# Mutating a minibinder against an OmpR/PhoB-type domain-containing protein

The target is an OmpR/PhoB-type domain-containing protein from Actinomycetes.

Target sequence: MRTMLVTLSLEAGRAVSCAELADELWAGQEIGNISNALQAHATRVRKVLEAPGRSGTSLVCSVAGGYRLDVSPNCIDAHRFLRLASDGSAALAGDPGRALRVLEAALALWRGPALLDAGAGLRCRSAATLFEERRTTVWEMLVIARLILGDESRAVAELGQLVAQNPLSERFCELLMLALYRAGRQSDALQLFRVMQRRLDEELGVRPGGALQRRHSEILAQDPALARHDVLWRATRNPGRDGLLAVR

Starting binder sequence: MTDEEFDRKMEEFRERLARLPRNSPNVKKAIDLLSSARYYFEDSPPEDPEQREKLERIFKKVEELIDEEES

This is the structural model for those sequences.
């Protein structure tokens, strides 16, 4: 039931064939009567989606060869999340206050992995992987907005959790070092670099990347550039290609 | 490493990770490593002699995590 709802929601307003739904629900399994099994799932999805008092109307439409969810993509949490993330990205450089509000709204739609934890279907699992990647990027944009707005205290707290959850992320480490430095905690920022350096060596046998090493050197030198916002977007090799945070 | 080679490798790993349990510690660590690989790839110039070596070490660790989870 959840897998069918997620699959239809990813294609809101468009038909999904019975074959596509069956592959998503029962990949590699033999099902005696696919049509009847899909109809049972559709009935359960309709019951979940049905508003009290709406007679004769169904959001899950049976169409020739498949099913369709008849709602605006903007009403589906997954589509709303992607739209809010895109809006936040577009606003980040010019209107960081708006970007922060929009990015917070995007994260509020995220109720853990349950929305996209939809079982064995490859389409749903691939979508969930992409949404997890996008959620991480939304967090990056959110903490960048906090730093632009001068809220180092909140940025330090949030980045501390992000580094704990992503212990090999040089990007979150770099942003936390900057946040700590701006909060007057230079020695904590320098210690964080040493912790990450050790972690990269022990886990991967590699040195920190150029951007993290540059941030470390800038902090050691108390470089005035660290107060500017352009340090938040440095060192993209191909700005705008697939870079979520590329500034236009 | 070329942009096309990097993108192909990243997509290959994403597809393999999509087939694994999302809450696995190995899967979470592999996703973090792929994000680090993208960050480093975008940060280093194409002529950087360390770029391929670092990316290959990251990709090798991702491969090990996926293989461990699949076994």
């Amino acid at each position: 039931m959840r897998t069918m709802l997620v699959t239809l929601s990813l294609e809101a307003g468009r038909a999904v064939s019975c074959a596509e739904l069956a592959d998503e629900l029962w990949a590699g399994q033999e099902i005696g009567n696919i049509s009847n099994a899909l109809q049972a799932h559709a009935t359960r999805v309709r019951k979940v989606l049905e508003a009290p008092g709406r007679s004769g109307t169904s959001l899950v439409c049976s169409v020739a060869g498949g099913y369709r969810l008849d709602v605006s993509p903007n009403c589906i949490d997954a589509h709303r999340f992607l739209r809010l993330a895109s809006d936040g990205s577009a606003a980040l450089a010019g209107d960081p206050g708006r970007a922060l509000r929009v990015l917070e709204a995007a994260l509020a739609l995220w109720r853990g992995p349950a929305l996209l934890d939809a079982g064995a279907g490859l389409r749903c699992r691939s979508a969930a992987t992409l949404f997890e990647e996008r959620r991480t990027t939304v967090w990056e944009m959110l903490v960048i907005a906090r730093l632009i707005l001068g809220d180092e205290s909140r940025a330090v707290a949030e980045l501390g959790q992000l580094v704990a959850q992503n212990p090999l992320s040089e990007r979150f480490c770099e942003l936390l070092m900057l946040a700590l430095y701006r909060a007057g905690r230079q020695s904590d920022a320098l210690q964080l670099f040493r912790v990450m350096q050790r972690r990269l060596d022990e886990e991967l046998g590699v040195r920190p990347g150029g951007a993290l090493q540059r941030r470390h050197s800038e902090i050691l030198a108390q470089d005035p550039a660290l107060a500017r916002h352009d340090v938040l977007w440095r060192a993209t090799r191909n700005p705008g290609r697939d870079g979520l945070l590329a500034v236009r | 490493m070329t942009d096309e080679e990097f993108d192909r490798k990243m997509e290959e790993f994403r597809e393999r990770l999509a087939r694994l349990p999302r809450n696995s510690p190995n899967v979470k660590k592999a996703i973090d490593l792929l994000s680090s690989a993208r960050y480093y790839f975008e940060d280093s110039p194409p002529e950087d002699p360390e770029q391929r070596e670092k990316l290959e070490r990251i990709f090798k660790k991702v491969e090990e995590l996926i293989d461990e989870e699949e076994s």

All structures and effects on binding described here are computed predictions, not laboratory measurements.

## Step 1: Y40R

The Y40R variant's affinity is estimated to be higher than that of the parent, meaning the best design so far, here the starting binder. In binder helix 2, Y40 only grazes target G209. Arginine packs against that glycine, forms a salt bridge with target E170 and hydrogen-bonds to the backbone of target R207.

Binder K54 loses its own bridge to E170, while binder S36 gains a hydrogen bond there. The long, positive side chain probably helps by reaching both an acid and an exposed loop backbone. Y40R is carried forward.

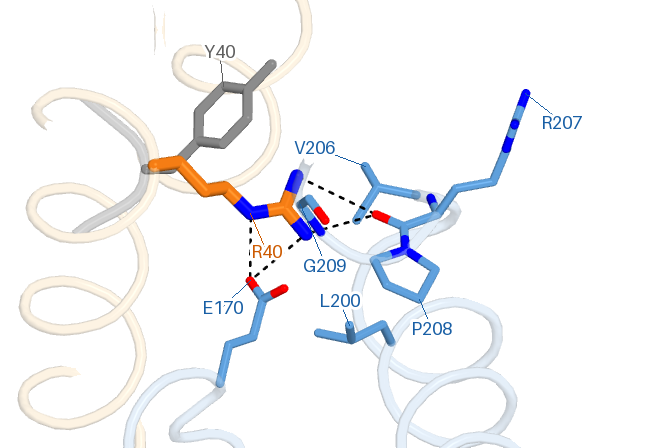
Y40R near target E170, R207 and G209, with the old side chain in gray, the new one in orange and target residues in blue. Dashes in these pictures mark polar contacts in a single prediction; some don't hold up in repeat predictions, and the text doesn't count them.

## Step 2: E42S and K61N

Together, E42S and K61N produce much weaker predicted binding. In the parent, E42 in helix 2 hydrogen-bonds to the backbone of target R237, and K61 in helix 3 packs against target L204. The variant cannot be placed reliably on the target, so its contacts are unknown.

Both replacements are shorter and less favorable in a helix, but either or both could be responsible. The parent stays.

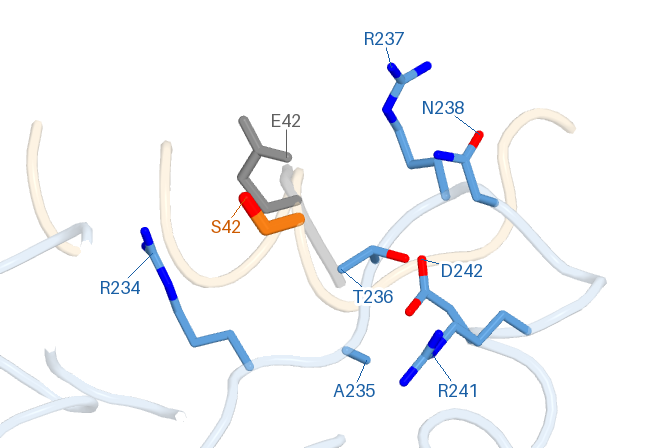
E42S beside target T236, R237 and D242.

## Step 3: K54Q

As far as predicted binding goes, K54Q is beneficial. In the parent, this helix 3 lysine has no stable partner on the target. Glutamine packs against target V206 and hydrogen-bonds to the backbone of R207. Binder E50 also gains a salt bridge with R207, although binder R14 stops packing against target E133.

A neutral amide plausibly sits more comfortably than another positive charge near binder R40 and target R207. K54Q joins the parent.

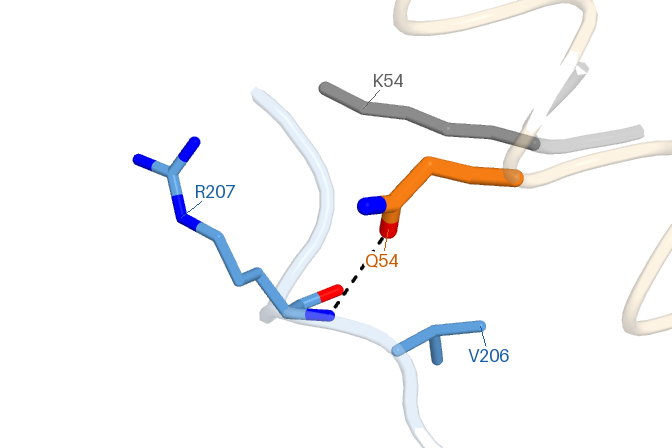
K54Q next to target V206 and R207.

## Step 4: E15A

In terms of modelled binding, E15A is neither a gain nor a loss. Neither glutamate nor alanine at this helix 1 position makes lasting contact with the target, which probably explains the indifference. New packing elsewhere, of binder A18 against target S126 and binder Y39 against target R234, brings no evident benefit. E15 is kept.

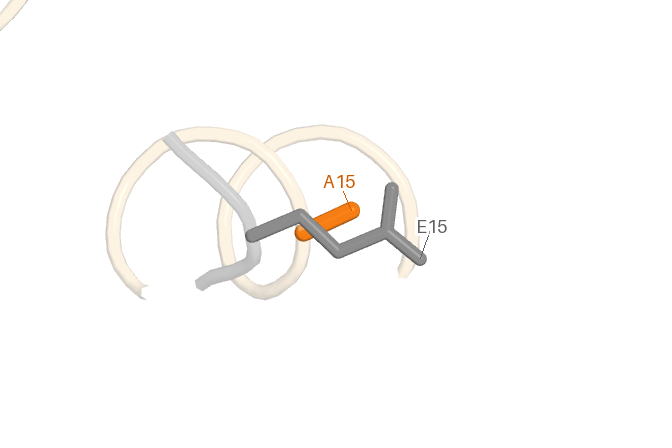
E15A, with no target residue close enough to be drawn.

## Step 5: D32Q and E42A

The predicted affinity of the variant with D32Q and E42A comes out ahead of the parent's. Both sites are in helix 2. D32 packs against target N166 and L168, whereas glutamine keeps the N166 contact and hydrogen-bonds to the backbone of target Q165.

E42 packs against target T236 and bonds to the R237 backbone. Alanine holds R237 through a backbone-to-backbone hydrogen bond, which needs no long side chain, and packs against target D242. Removing a negative charge near that aspartate may help, though the two mutations cannot be credited separately. Both are carried forward.

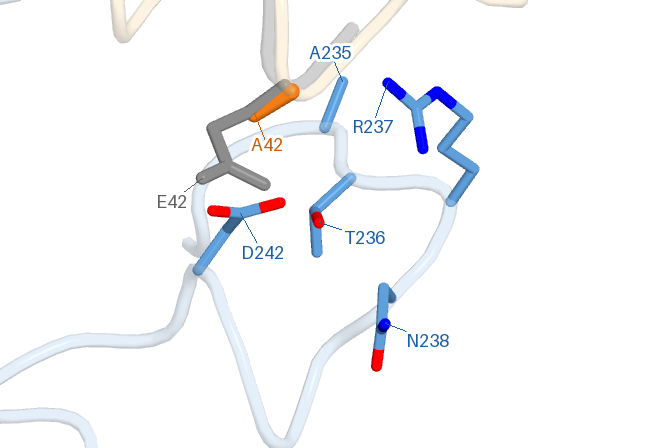
E42A among target T236, R237 and D242.

## Step 6: R22L and N23G

With R22L and N23G, affinity is estimated to be close to the parent's. Both lie in the loop after helix 1. R22 packs against target A128 and forms a salt bridge with target E132, while leucine simply packs against both. Position 23 has no persistent contact as either asparagine or glycine.

The salt bridge thus appears dispensable, perhaps because nonpolar contact compensates. Neither mutation is kept.

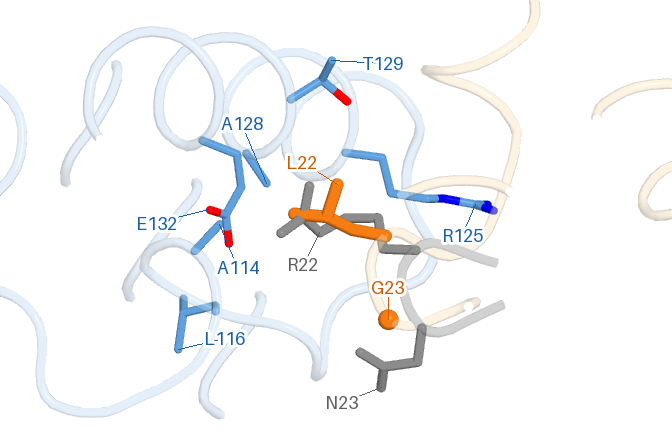
R22L and N23G near target A128 and E132.

## Step 7: Q32E and D43T

What Q32E and D43T produce in the model is weaker binding. At binder position 32, glutamate gives up the hydrogen bond to target Q165 and contacts L168 and its backbone instead. At the end of helix 2, D43 has a salt bridge with target R214 and a hydrogen bond to the backbone of target A211. Threonine packs against target A211 and R234 and retains only a backbone hydrogen bond with R214.

Binder F41 and S44 also lose their backbone bonds to target R237. Losing the charge pair and loosening this region may explain the decline, but Q32E could contribute. The parent is unchanged.

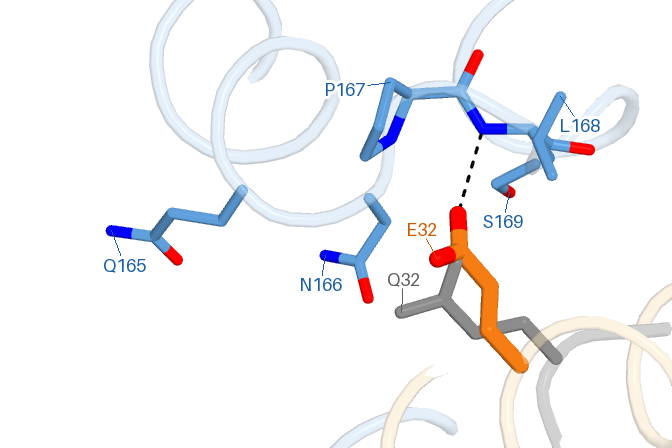
Q32E beside target Q165, N166 and L168.

## Step 8: Q32N and R57Y

For predicted binding, the combination of Q32N and R57Y is detrimental. The shorter asparagine exchanges glutamine's contacts with target Q165 and N166 for packing against L168 and L204. In helix 3, tyrosine preserves R57's packing against target V206 but loses its hydrogen bond to the backbone of target G205.

The salt bridge from binder K29 to target E203 disappears too. The added packing seems not to repay the lost polar contacts, and both mutations are dropped.

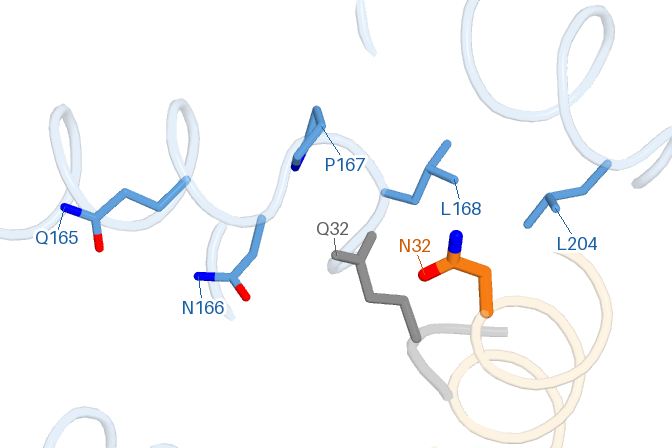
Q32N near target Q165, N166, L168 and L204.

## Step 9: K29W and Q32I

In terms of computed binding, K29W with Q32I is a long step backward. In helix 2, tryptophan replaces K29's salt bridge to target E203 with packing against target P167 and L168. Isoleucine loses glutamine's contacts with Q165 and N166 and only brushes L168.

Farther along the helix, binder F41 and A42 lose their backbone bonds to target R237. The bulky ring may shift the helix as well as removing a charge pair, although this step does not isolate its effect. The parent stands.

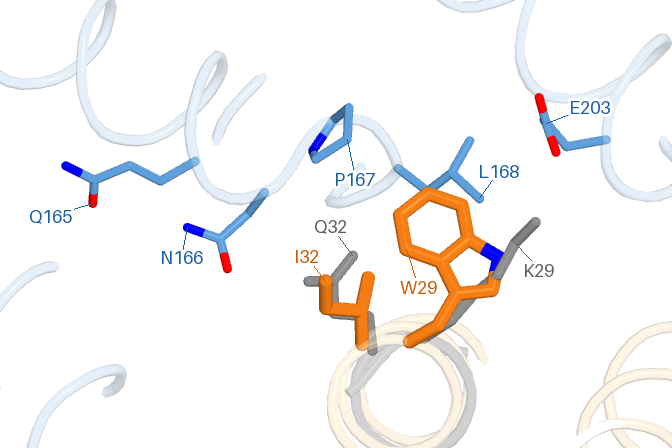
K29W and Q32I around target N166, P167, L168 and E203.

## Step 10: K29D

The modelled affinity of the K29D variant comes out behind the parent's. The lysine's salt bridge to target E203 is lost, and aspartate finds no steady partner. Binder D3 also loses contact with target R241, and binder A42 loses its backbone bond to R237.

A short acid can neither pair with E203 nor offer lysine's reach. This single mutation supports the inference that position 29 benefits from a positive charge. K29 stays.

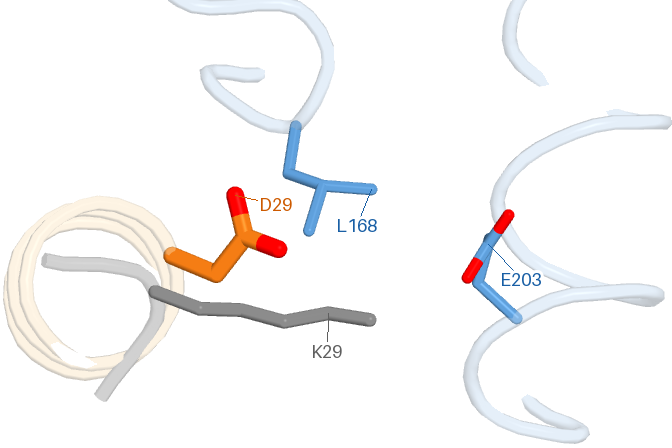
K29D near target L168 and E203.

## Step 11: Q32D and R40Y

With Q32D and R40Y, affinity is estimated to be far lower than the parent's. These reversions remove Q32, which contacts target Q165 and N166, and R40, which engages target E170, R207 and G209. No dependable bound arrangement emerges.

The loss agrees with the value of R40 in step 1. Yet the starting binder has both D32 and Y40 and does dock, so the severity may depend on the intervening mutations. Neither reversion is kept.

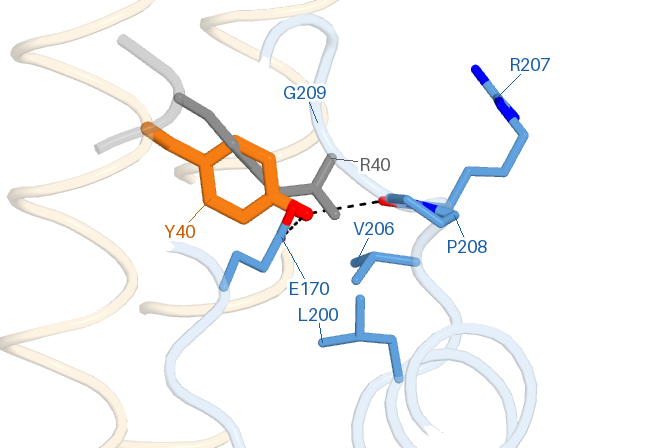
R40Y beside target E170, R207 and G209.

## Step 12: S36N and Y39G

Together, S36N and Y39G produce tighter predicted binding. In the middle of helix 2, S36 only skims target L168 and E170. Asparagine hydrogen-bonds to the backbones of both and packs against E170. Y39 packs against target E170, R171 and A211 and hydrogen-bonds to target E174, whereas glycine gives all this up and just grazes R234.

Binder Q32 moves its hydrogen bond from Q165 to the L168 backbone, and binder I58 gains packing against target L204. Removing the ring may let the helix settle where the amide can reach the backbone, but neither mutation is tested alone. Both enter the parent.

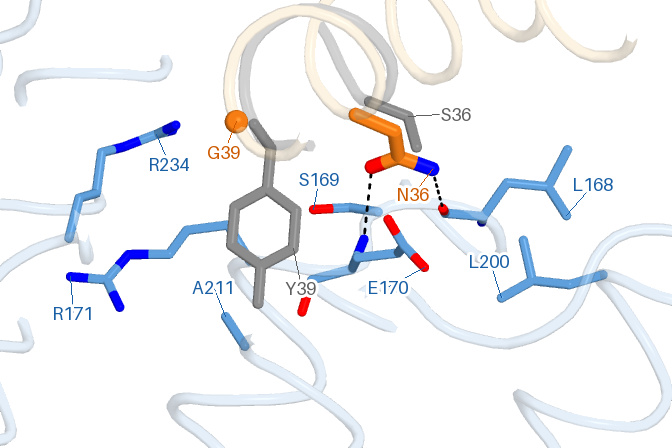
S36N and Y39G near target L168, E170, R171 and R234.

## Step 13: N36I

As far as modelled binding goes, N36I is strongly detrimental. Isoleucine packs against target L168, but its side chain cannot replace asparagine's hydrogen bonds to the L168 and E170 backbones. Binder K29, Q32 and L33 each lose a contact with L168 as well.

The branched, nonpolar side chain probably leaves backbone groups unsatisfied and displaces its neighbors. N36 is retained.

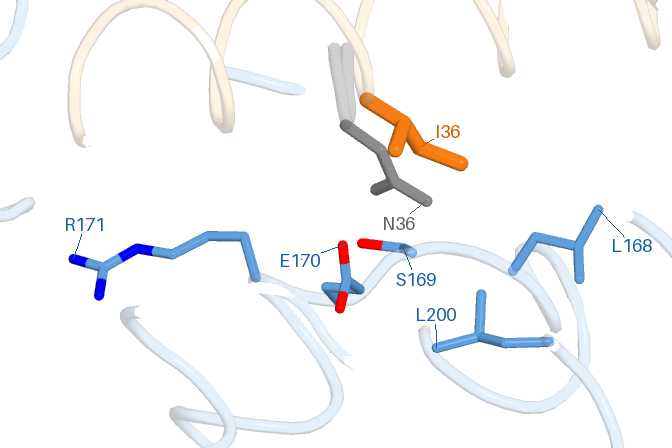
N36I against target L168, S169 and E170.

## Step 14: N36D and Q54K

In terms of predicted binding, N36D with Q54K is a large setback. Aspartate has nearly the shape of asparagine, yet makes only glancing contact with target L168, S169 and E170. Its side chain cannot donate hydrogen bonds and brings a negative charge close to E170.

Lysine at binder position 54 keeps glutamine's contacts with target V206 and R207 and adds a salt bridge to E170. These contacts point to N36D as the likelier cause, but step 3 also favors glutamine over lysine, so both may contribute. The parent remains.

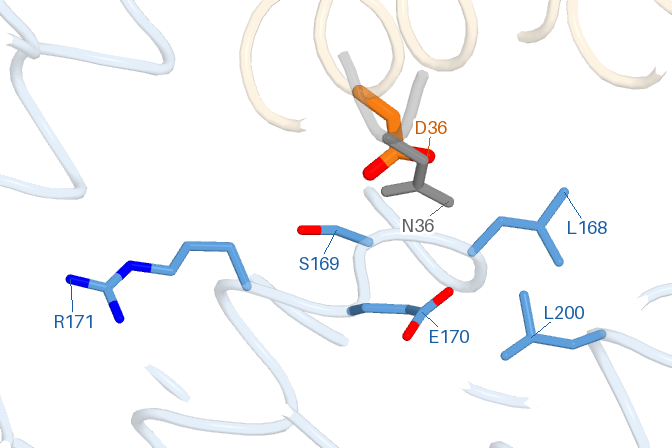
N36D beside target L168, S169 and E170.

## Step 15: Q32I

The predicted affinity of the Q32I variant comes out about even with the parent's. Glutamine packs against target N166 and L168 and hydrogen-bonds to the L168 backbone, while isoleucine packs against N166 and S169.

That hydrogen bond therefore seems dispensable in this parent. The result also casts suspicion on K29W in step 9, although the parent there lacks N36 and G39. Q32 is kept.

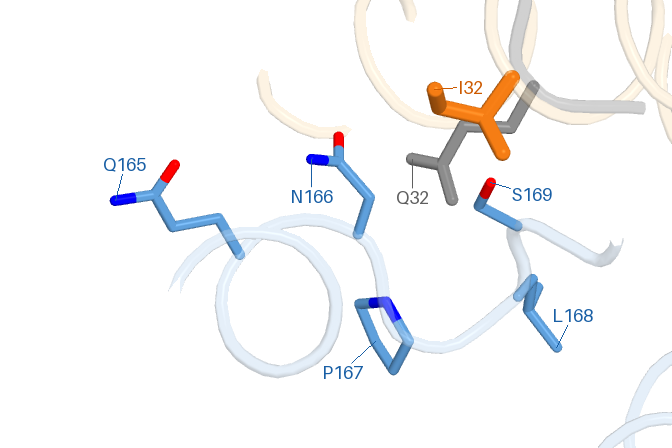
Q32I near target N166, L168 and S169.

## The resulting design

The best design is the one from step 12, carrying D32Q, S36N, Y39G, Y40R, E42A and K54Q. It is predicted to bind far better than the starting binder, and its interface is modelled with confidence.

Final binder sequence: MTDEEFDRKMEEFRERLARLPRNSPNVKKAIQLLSNARGRFADSPPEDPEQREQLERIFKKVEELIDEEES

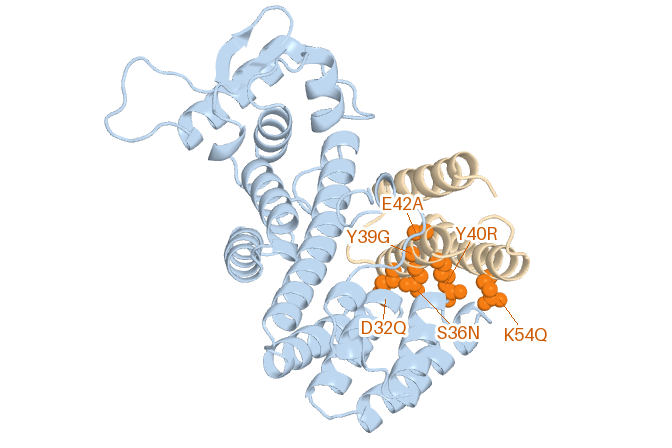
The whole final complex, with the target in pale blue, the binder in pale orange and side chains that differ from the start as orange spheres.

## What the target wants from a binder

The predictions favor a helix 2 that pairs with the target's acids and exposed backbone. Single mutations support lysine at binder position 29 for target E203, asparagine at 36 for the L168 and E170 backbones, and arginine at 40 for E170 and the R207 backbone. In helix 3, they favor neutral glutamine at 54, beside target V206 and R207.

Paired mutations give less certain support for small residues at binder positions 39 and 42, aspartate at 43 for target R214, and arginine at 57 for the G205 backbone. Binder L33, I58 and K61 pack around target L204, while D3, D7 and R14 in helix 1 form salt bridges with target R237, R241 and E133, respectively. None of these contacts is tested in isolation.

Binder positions 15, 22 and 23 tolerate the changes tried, and 32 accepts glutamine or isoleucine. The predictions argue against an acid at 29 or isoleucine at 36, and probably against tryptophan at 29 or an acid at 36. Trading those positions' polar contacts for nonpolar packing accompanies large predicted losses.